The target is an MPN domain-containing protein from Myxococcia.

Target sequence: MRPPPAPEAKPGPGVNGRIEVNRALPPVVVPARVWNELRGHALETRPEECCGLLLGAEMGRFELAERCRNEMTRLNREDPATYPRSGGEGFHMNEVDYVRIQEQAKSQGLQVAGVYHSHVGAGAYFSELDQAFALQPLFPFPDADHVVISVVEPGVRDLAVFRRVPGTRDFEGRALAPGTP

Starting minibinder: MPPYPFGAKVPLPDEAIRVLAANHLRSIARRAAAGEGIDPPEAYREQVEDVLRANPLATRRQRRILRALVEEYARTGDAERTLALLDRLMRER

Co-folded model of the target and the binder:
């Protein structure tokens, strides 16, 4: 068991240690094309979570979105002891997809700047489980920001980005917003 | 509920091993250059062994590559040199 980090007063996590959007911070702006792709992917994939990658020339910039298949329903069916959540409750990015997308990004002078997934029937927060998966040993995209898309009837409710606070295991949430022409 | 290490009981293609190892080493190098905290060799070893323990489907080659990276980073403390070793190992059969 790893020792816990030293406590410090900060804009608090939400209920059960989740991290919420800090509305006092400026939103992260993305091109309208990226905004629309994220929303479309989430809507098309419900009632399962969608997932994928965000590409940019630099970290912190989201210039393209690329879809990954969510393998969680299959993994849950095949090995529920290891994977107790279905694709409606979690995600696992297909490995062939994210390898292909990273190679594509490299050929275009882009890097993987973000990882996104949706929450179906829940808000755009960064859960304790989301934090644990982002901080896992050898997570493939350790420097990426994390985008959460909230899908709650009748559609996409909110988009948020969670950025690691440098030198810590903590994250800070901001709203996502579409760019203006 | 305990977290599941990435790749638990999932067969990973060799290129996925390359992606996760290379990106992690690049992250260590970037954080060192930025003056942020970095993973010391013993922490990197723990991370690799956690992944291998969680993924019994890792091939003999994949285990050998990841453990070679652990030993190189332990010997040198140098993520860039360790990345160079990864590139060489991925080209070999």
């Amino acid at each position: 068991m790893r020792p816990p980090p030293a406590p410090e007063a900060k804009p608090g996590p939400g209920v059960n240690g989740r991290i919420e959007v800090n509305r006092a911070l400026p939103p992260v702006v993305v091109p309208a094309r990226v905004w629309n792709e994220l929303r479309g992917h989430a809507l098309e994939t419900r009632p399962e979570e969608c997932c994928g990658l965000l590409l940019g020339a630099e970290m912190g910039r989201f210039e393209l979105a690329e879809r990954c298949r969510n393998e969680m329903t299959r993994l849950n069916r095949e090995d529920p002891a290891t994977y107790p959540r279905s694709g409606g409750e979690g995600f696992h990015m297909n490995e062939v997809d994210y390898v292909r997308i990273q190679e594509q990004a490299k050929s275009q002078g882009l890097q993987v700047a973000g990882v996104y997934h949706s929450h179906v029937g829940a808000g755009a927060y960064f859960s304790e489980l989301d934090q644990a998966f982002a901080l896992q040993p050898l997570f493939p995209f350790p420097d990426a920001d994390h985008v959460v898309i909230s899908v709650v009837e009748p559609g996409v409710r909110d988009l948020a980005v969670f950025r690691r606070v440098p030198g810590t295991r903590d994250f800070e949430g901001r709203a996502l917003a579409p760019g203006t022409p | 509920m305990p977290p599941y290490p990435f790749g638990a009981k999932v067969p990973l293609p060799d290129e996925a091993i390359r992606v996760l190892a290379a990106n992690h080493l690049r992250s260590i190098a970037r954080r060192a250059a930025a003056g942020e905290g970095i993973d010391p060799p013993e922490a990197y070893r723990e991370q690799v062994e956690d992944v291998l323990r969680a993924n019994p489907l890792a091939t003999r080659r994949q285990r050998r590559i990841l453990r070679a990276l652990v030993e190189e980073y332990a010997r040198t403390g140098d993520a860039e040199r360790t990345l160079a070793l990864l590139d060489r190992l991925m080209r070999e059969r």

Nothing here is measured in a lab: the structures and the effect of each swap are computed predictions.

Round 1 applies F6H, S27E and Q47D to the starting design, the first reference. Binder F6 packs on target Y98 and P140 and makes a backbone hydrogen bond to Q136. Binder S27 touches target P142 and hydrogen-bonds to D143, while binder Q47 rests on target P137. The trio is a heavy loser for predicted binding, with no reliable pose. A more polar ring at 6 or an acid beside target D143 could be responsible, but no swap is isolated.

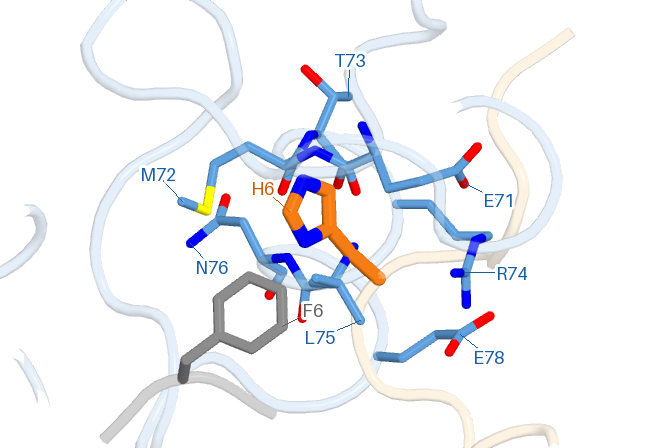
F6H overlaid on the earlier pose near target M72, L75 and N76, with the old side chain gray, the new one orange and target residues blue. In every panel, a dashed line is a polar contact in that particular model; some don't hold up in repeat predictions, and the text doesn't count them.

Round 2 makes Y4K in the binder's N-terminal loop, where Y4 hydrogen-bonds through its backbone to target Q136. With Y4K installed, the binder is predicted to be inferior. The pose shifts, K4 lies against target T82, and binder V19 leaves target F141. Losing the Q136 bond may loosen the loop.

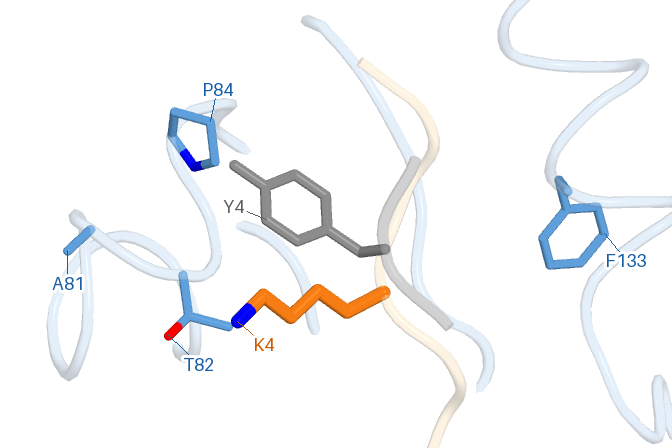
Y4K with target T82, P84 and F133.

Round 3 combines F6Q with N23W and R30K in helix 1. Binder F6 sits on target Y98 and P140, binder N23 hydrogen-bonds to target Q102 and the P140 backbone, and binder R30 forms a salt bridge with target D143. The change severely hurts predicted binding. No dependable pose emerges, perhaps because glutamine cannot pack like phenylalanine and tryptophan cannot reproduce asparagine's paired bonds.

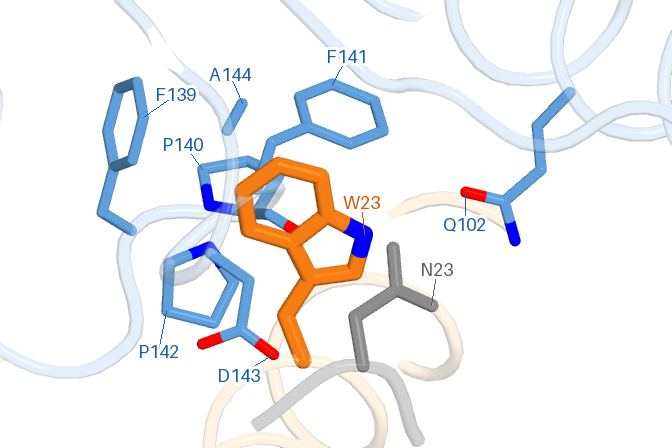
N23W overlaid on the earlier pose, with target Q102, P140 and F141.

Round 4 pairs Y4D, at the binder residue bonded to target Q136, with A16R, where the helix 1 alanine grazes target E95, Y98 and V99. Relative to the reference, predicted affinity is sharply lowered. R16 forms a salt bridge with target E95, but D4 makes only glancing contact and the pose moves. Binder A8, K9 and L12 lose interactions with target Y83, T82 and E95, respectively, so the new charge pair seems to come at the loop's expense.

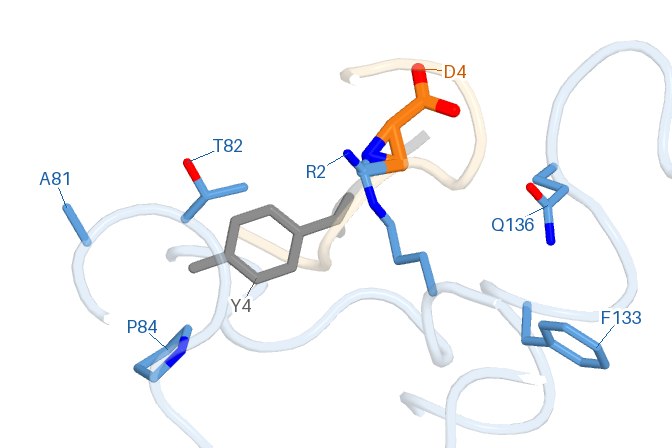
Y4D with target T82, P84 and Q136.

Round 5 introduces K9L, A16S and L66F. Binder K9 forms a salt bridge with target D79 and a hydrogen bond with T82; binder A16 grazes target V99, and L66 in helix 3 brushes target L138. The set is a loser for predicted binding. L9 settles on target L75, while S16 and F66 remain marginal. Leucine cannot make lysine's polar contacts, which may contribute, as may the lost bond between binder A8 and target Y83.

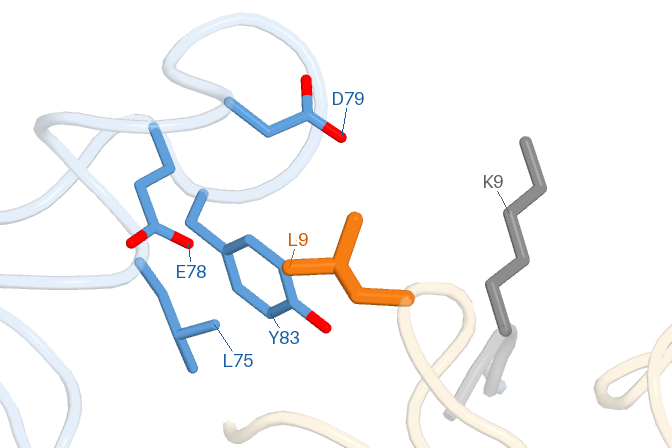
K9L, with the old binder overlaid on the new pose, near target L75, D79 and Y83.

Round 6 makes V19K, replacing a helix 1 valine that packs against target Y98, Q102 and F141. With this swap, the binder is expected to be far inferior. It cannot be placed with confidence, probably because a long, charged side chain suits this largely aromatic patch poorly.

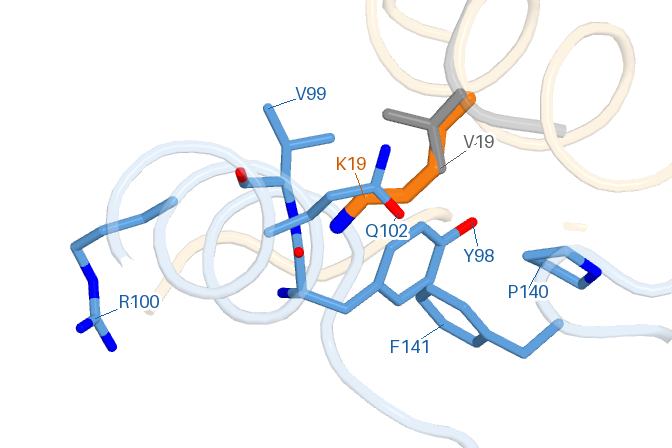
V19K overlaid on the earlier pose, with target Y98, Q102 and F141.

Round 7 tries Y4Q, A8Y and K9L. Binder Y4 and A8 make backbone bonds to target Q136 and Y83, and binder K9 engages target D79 and T82. The change hurts predicted binding. Y8 hydrogen-bonds to the target P137 backbone, but Q4 hardly reaches the target and L9 finds no lasting partner. One new bond apparently does not replace several loop anchors.

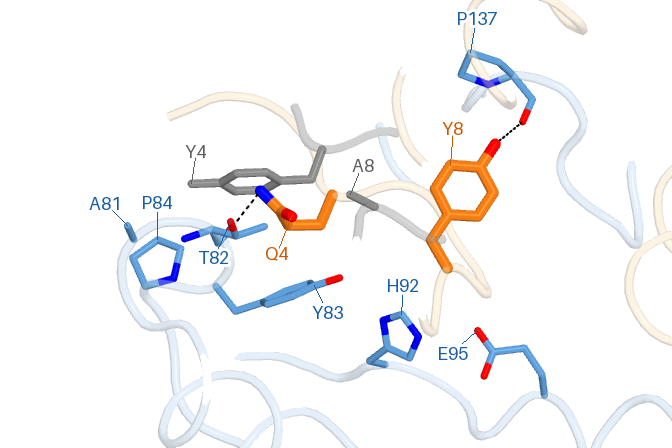
Y4Q and A8Y with target T82, Y83 and P137.

Round 8 joins Y4F and R30I, at the binder residues that bond to target Q136 and pair with target D143. Predicted affinity falls far below that of the reference. F4 only skims Q136, I30 has no stable contact, and binder V19 leaves target F141. The missing salt bridge is a plausible cause, although Y4F may share the cost.

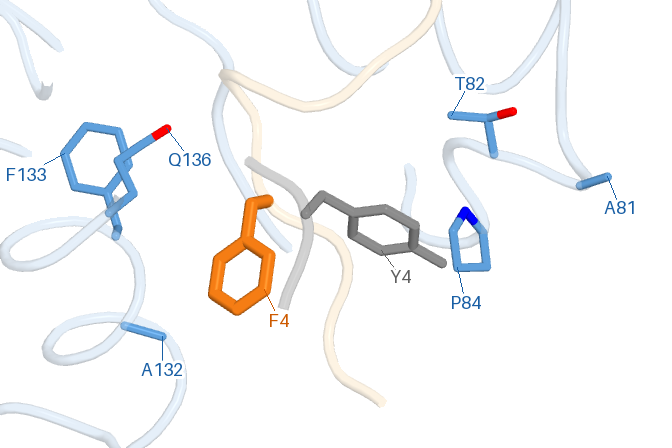
Y4F with target P84, F133 and Q136.

Round 9 brings N23K, E36R and Q47N. Binder N23 bridges target Q102 and P140, binder E36 brushes target P166, and Q47 in helix 2 lies on target P137. The combination is a major loser in the prediction and yields no trustworthy pose. Lysine lacks the amide that both donates and accepts hydrogen bonds at 23, though the other swaps may also matter.

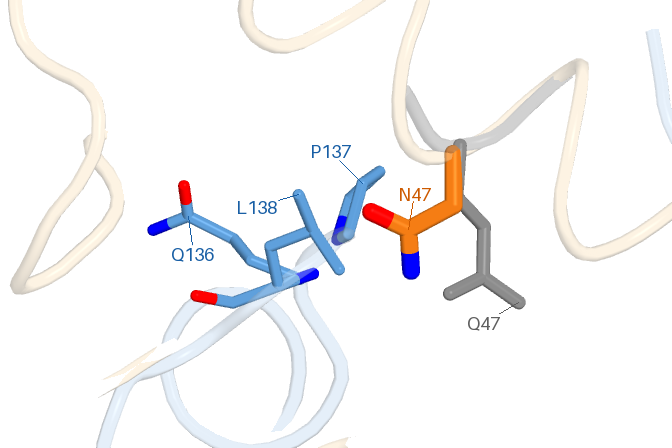
Q47N overlaid on the earlier pose, with target Q136, P137 and L138.

Round 10 tests A16Y alone, at the binder alanine lightly touching target E95, Y98 and V99. With A16Y installed, predicted binding is much weaker. Y16 packs on target E95 and Y98, but the pose shifts and binder A8, K9 and L12 lose the same interactions as in round 4. Two chemically different large residues giving this pattern suggests that position 16 has little room.

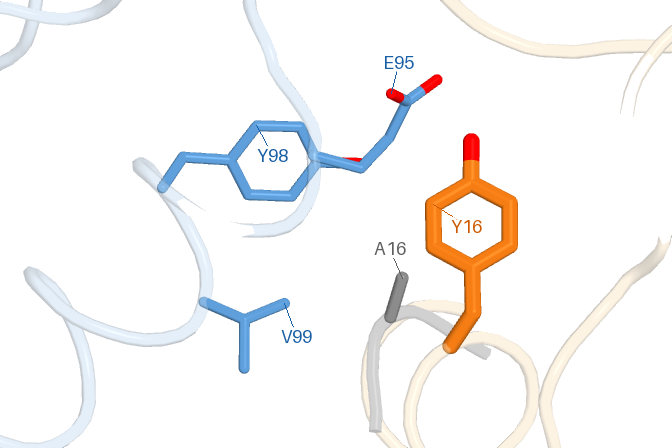
A16Y with target E95, Y98 and V99.

Round 11 combines Y4K with V10I. Binder Y4 bonds to target Q136, and V10, in the same loop, only just reaches target L75, Y83 and E95. The change helps predicted binding, and both swaps enter the reference. K4 again lies on target T82, while I10 packs against target L75, Y83 and H92. Since Y4K alone is unfavorable, the gain points to V10I, whose extra carbon probably fills space that valine leaves open.

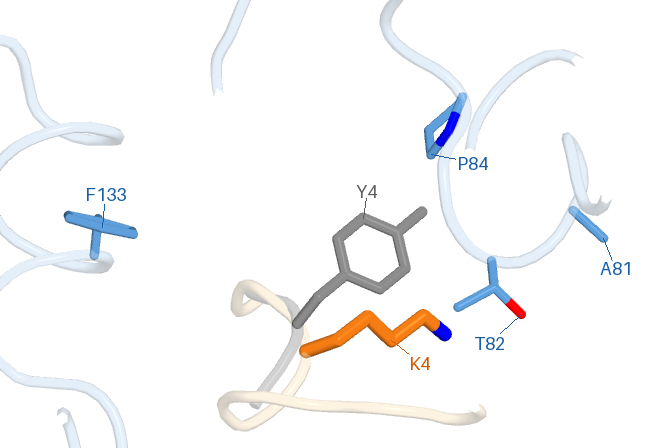
Y4K with target T82, P84 and F133.

Round 12 makes P41A in helix 2, where the binder proline has no regular target contact. Relative to the new reference, predicted affinity is raised, and P41A is carried forward. A41 also stays clear of the target, but the pose shifts: binder E36 and Q47 gain hydrogen bonds to the backbones of target G167 and P137, while binder P3, K4 and P5 lose packing contacts. The effect is presumably indirect, perhaps through altered geometry in helix 2.

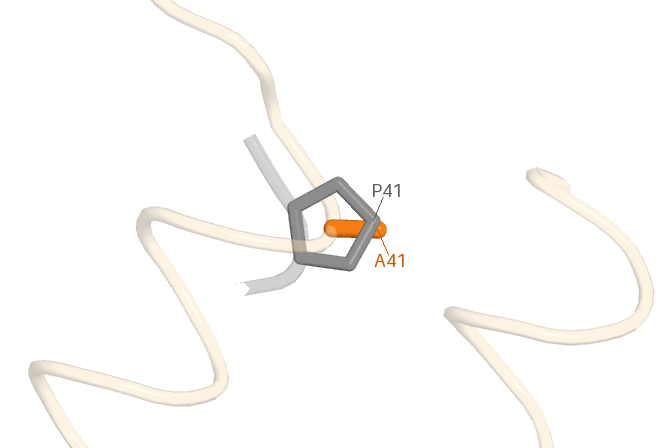
P41A, with the old binder overlaid on the new pose and no target residue close enough to draw.

Round 13 makes P3N, replacing a binder loop proline that rests on target F91. The swap is about neutral for predicted binding and is not kept. N3 packs on target M72, Y83 and R85 and hydrogen-bonds to the R85 backbone. These added contacts do not explain the unchanged outcome.

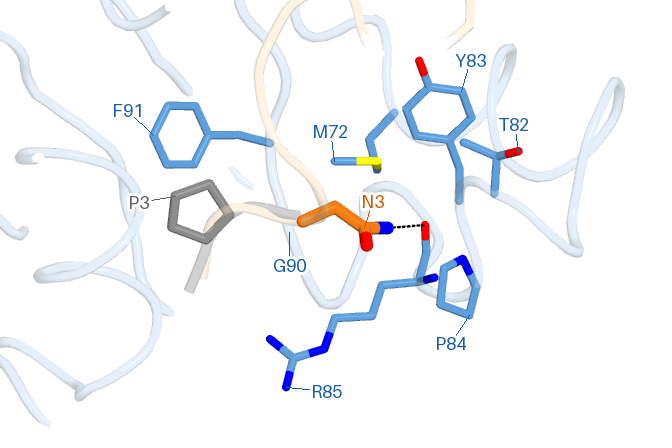
P3N with target M72, Y83, R85 and F91.

Round 14 makes P13S just before helix 1, where the binder proline packs on target E95. With P13S installed, the binder is predicted to be roughly equivalent, so the reference stands. S13 bonds to target E95 through both its hydroxyl and its backbone, which proline cannot do. The pose shifts and binder L12 leaves E95, so gains and losses may cancel.

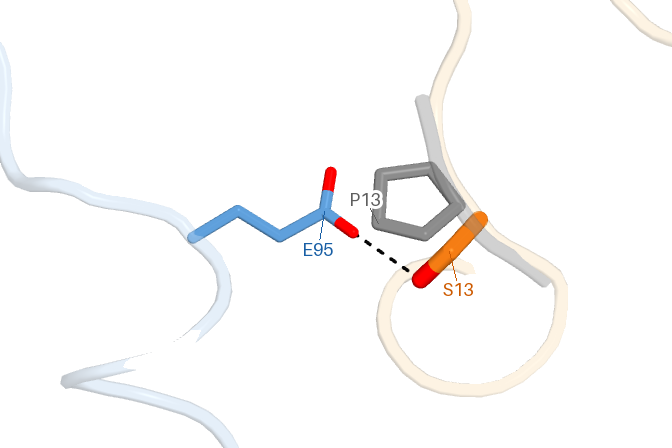
P13S with target E95.

Round 15 makes A79L in helix 4, where the binder alanine has no persistent target contact. The change is essentially neutral for predicted binding and is dropped. L79 is likewise off the interface, which probably explains why the added bulk matters little.

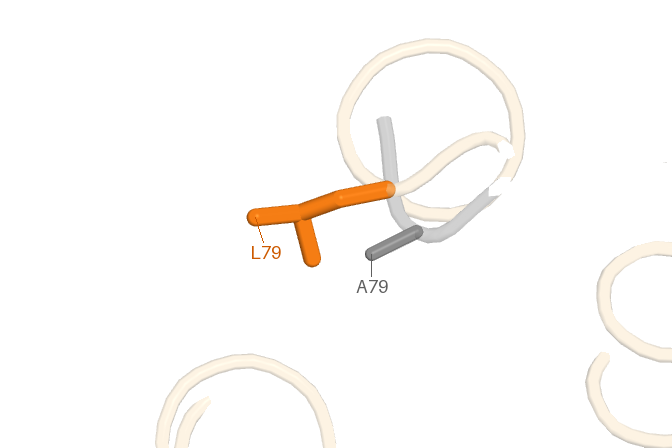
A79L, with no target residue close enough to draw.

Round 16 groups P2A, N23L and S27T. Binder P2 rests on target D130, binder N23 bonds to target Q102 and P140, and binder S27 contacts target P142 and D143. Predicted affinity is greatly lowered, and no convincing pose results. Leucine cannot make asparagine's side-chain bonds. Every round that replaces N23 ends this way, although each includes other swaps.

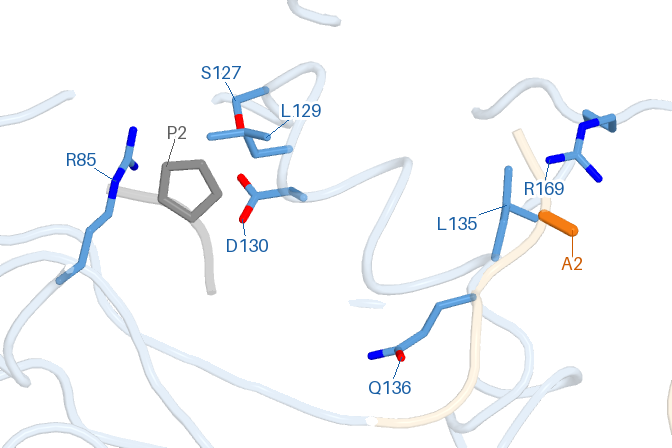
P2A overlaid on the earlier pose, with target R85, L129 and D130.

Round 17 applies P2D, P11R and P13S to the binder's N-terminal loop. P2 touches target D130, P11 has no steady partner, and P13 lies on target E95. The set is a winner for predicted binding, and all three swaps are kept. In a shifted pose, D2 packs on target P84 and R85 and makes a backbone bond to R85. R11 grazes target E95, S13 bonds to it, and binder K4 gains a salt bridge with target D130. P13S alone is neutral, so the gain likely needs P2D, P11R or the combination; removing three prolines may let the loop settle differently.

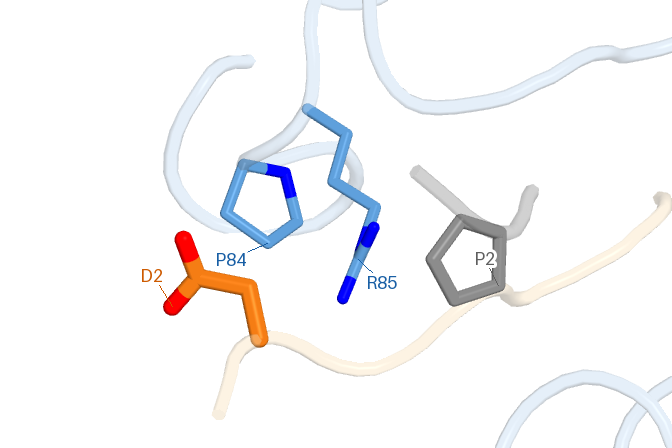
P2D, with the old binder overlaid on the new pose, beside target P84 and R85.

This last design is the best overall. It carries P2D, Y4K, V10I, P11R, P13S and P41A, has a confidently modelled interface, and is predicted to bind far better than the start.

Final sequence: MDPKPFGAKIRLSDEAIRVLAANHLRSIARRAAAGEGIDPAEAYREQVEDVLRANPLATRRQRRILRALVEEYARTGDAERTLALLDRLMRER

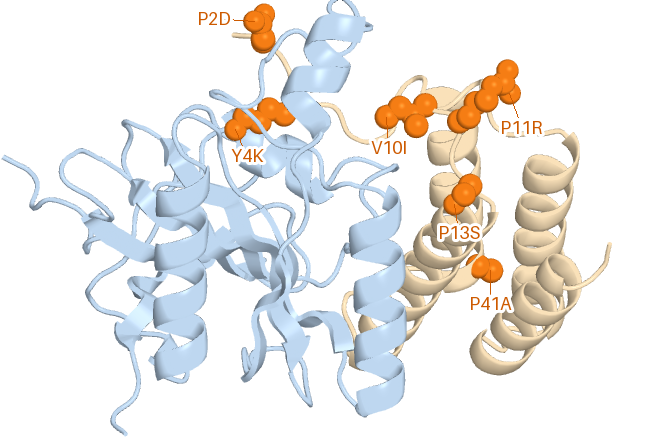
The final complex, with the target pale blue, the binder pale orange and side chains that differ from the start as orange spheres.

The predictions favor an interface carried by the binder's N-terminal loop and helix 1. In the loop, they favor aromatic F6 against target H92, M93, Y98, F133, F139 and P140, hydrophobic I10 against target L75, Y83 and H92, and backbone bonds to target Y83 and Q136. The final pose also pairs binder K4 with target D130, though this lysine is unfavorable as a lone swap, and binder S13 with target E95.

Along helix 1, the favored pattern is a small residue at 16, a compact hydrophobe at 19, an amide at 23 for target Q102 and P140, and serine at 27 and arginine at 30 for target D143. Binder L20, V51 and A54 cover target L138, but their roles are untested. The predictions argue most directly against bulk at 16 and lysine at 19. The case for retaining F6, K9, N23, S27 and R30 rests on combined swaps and is less certain. They also disfavor adding a local contact at the cost of the loop's existing hold on the target.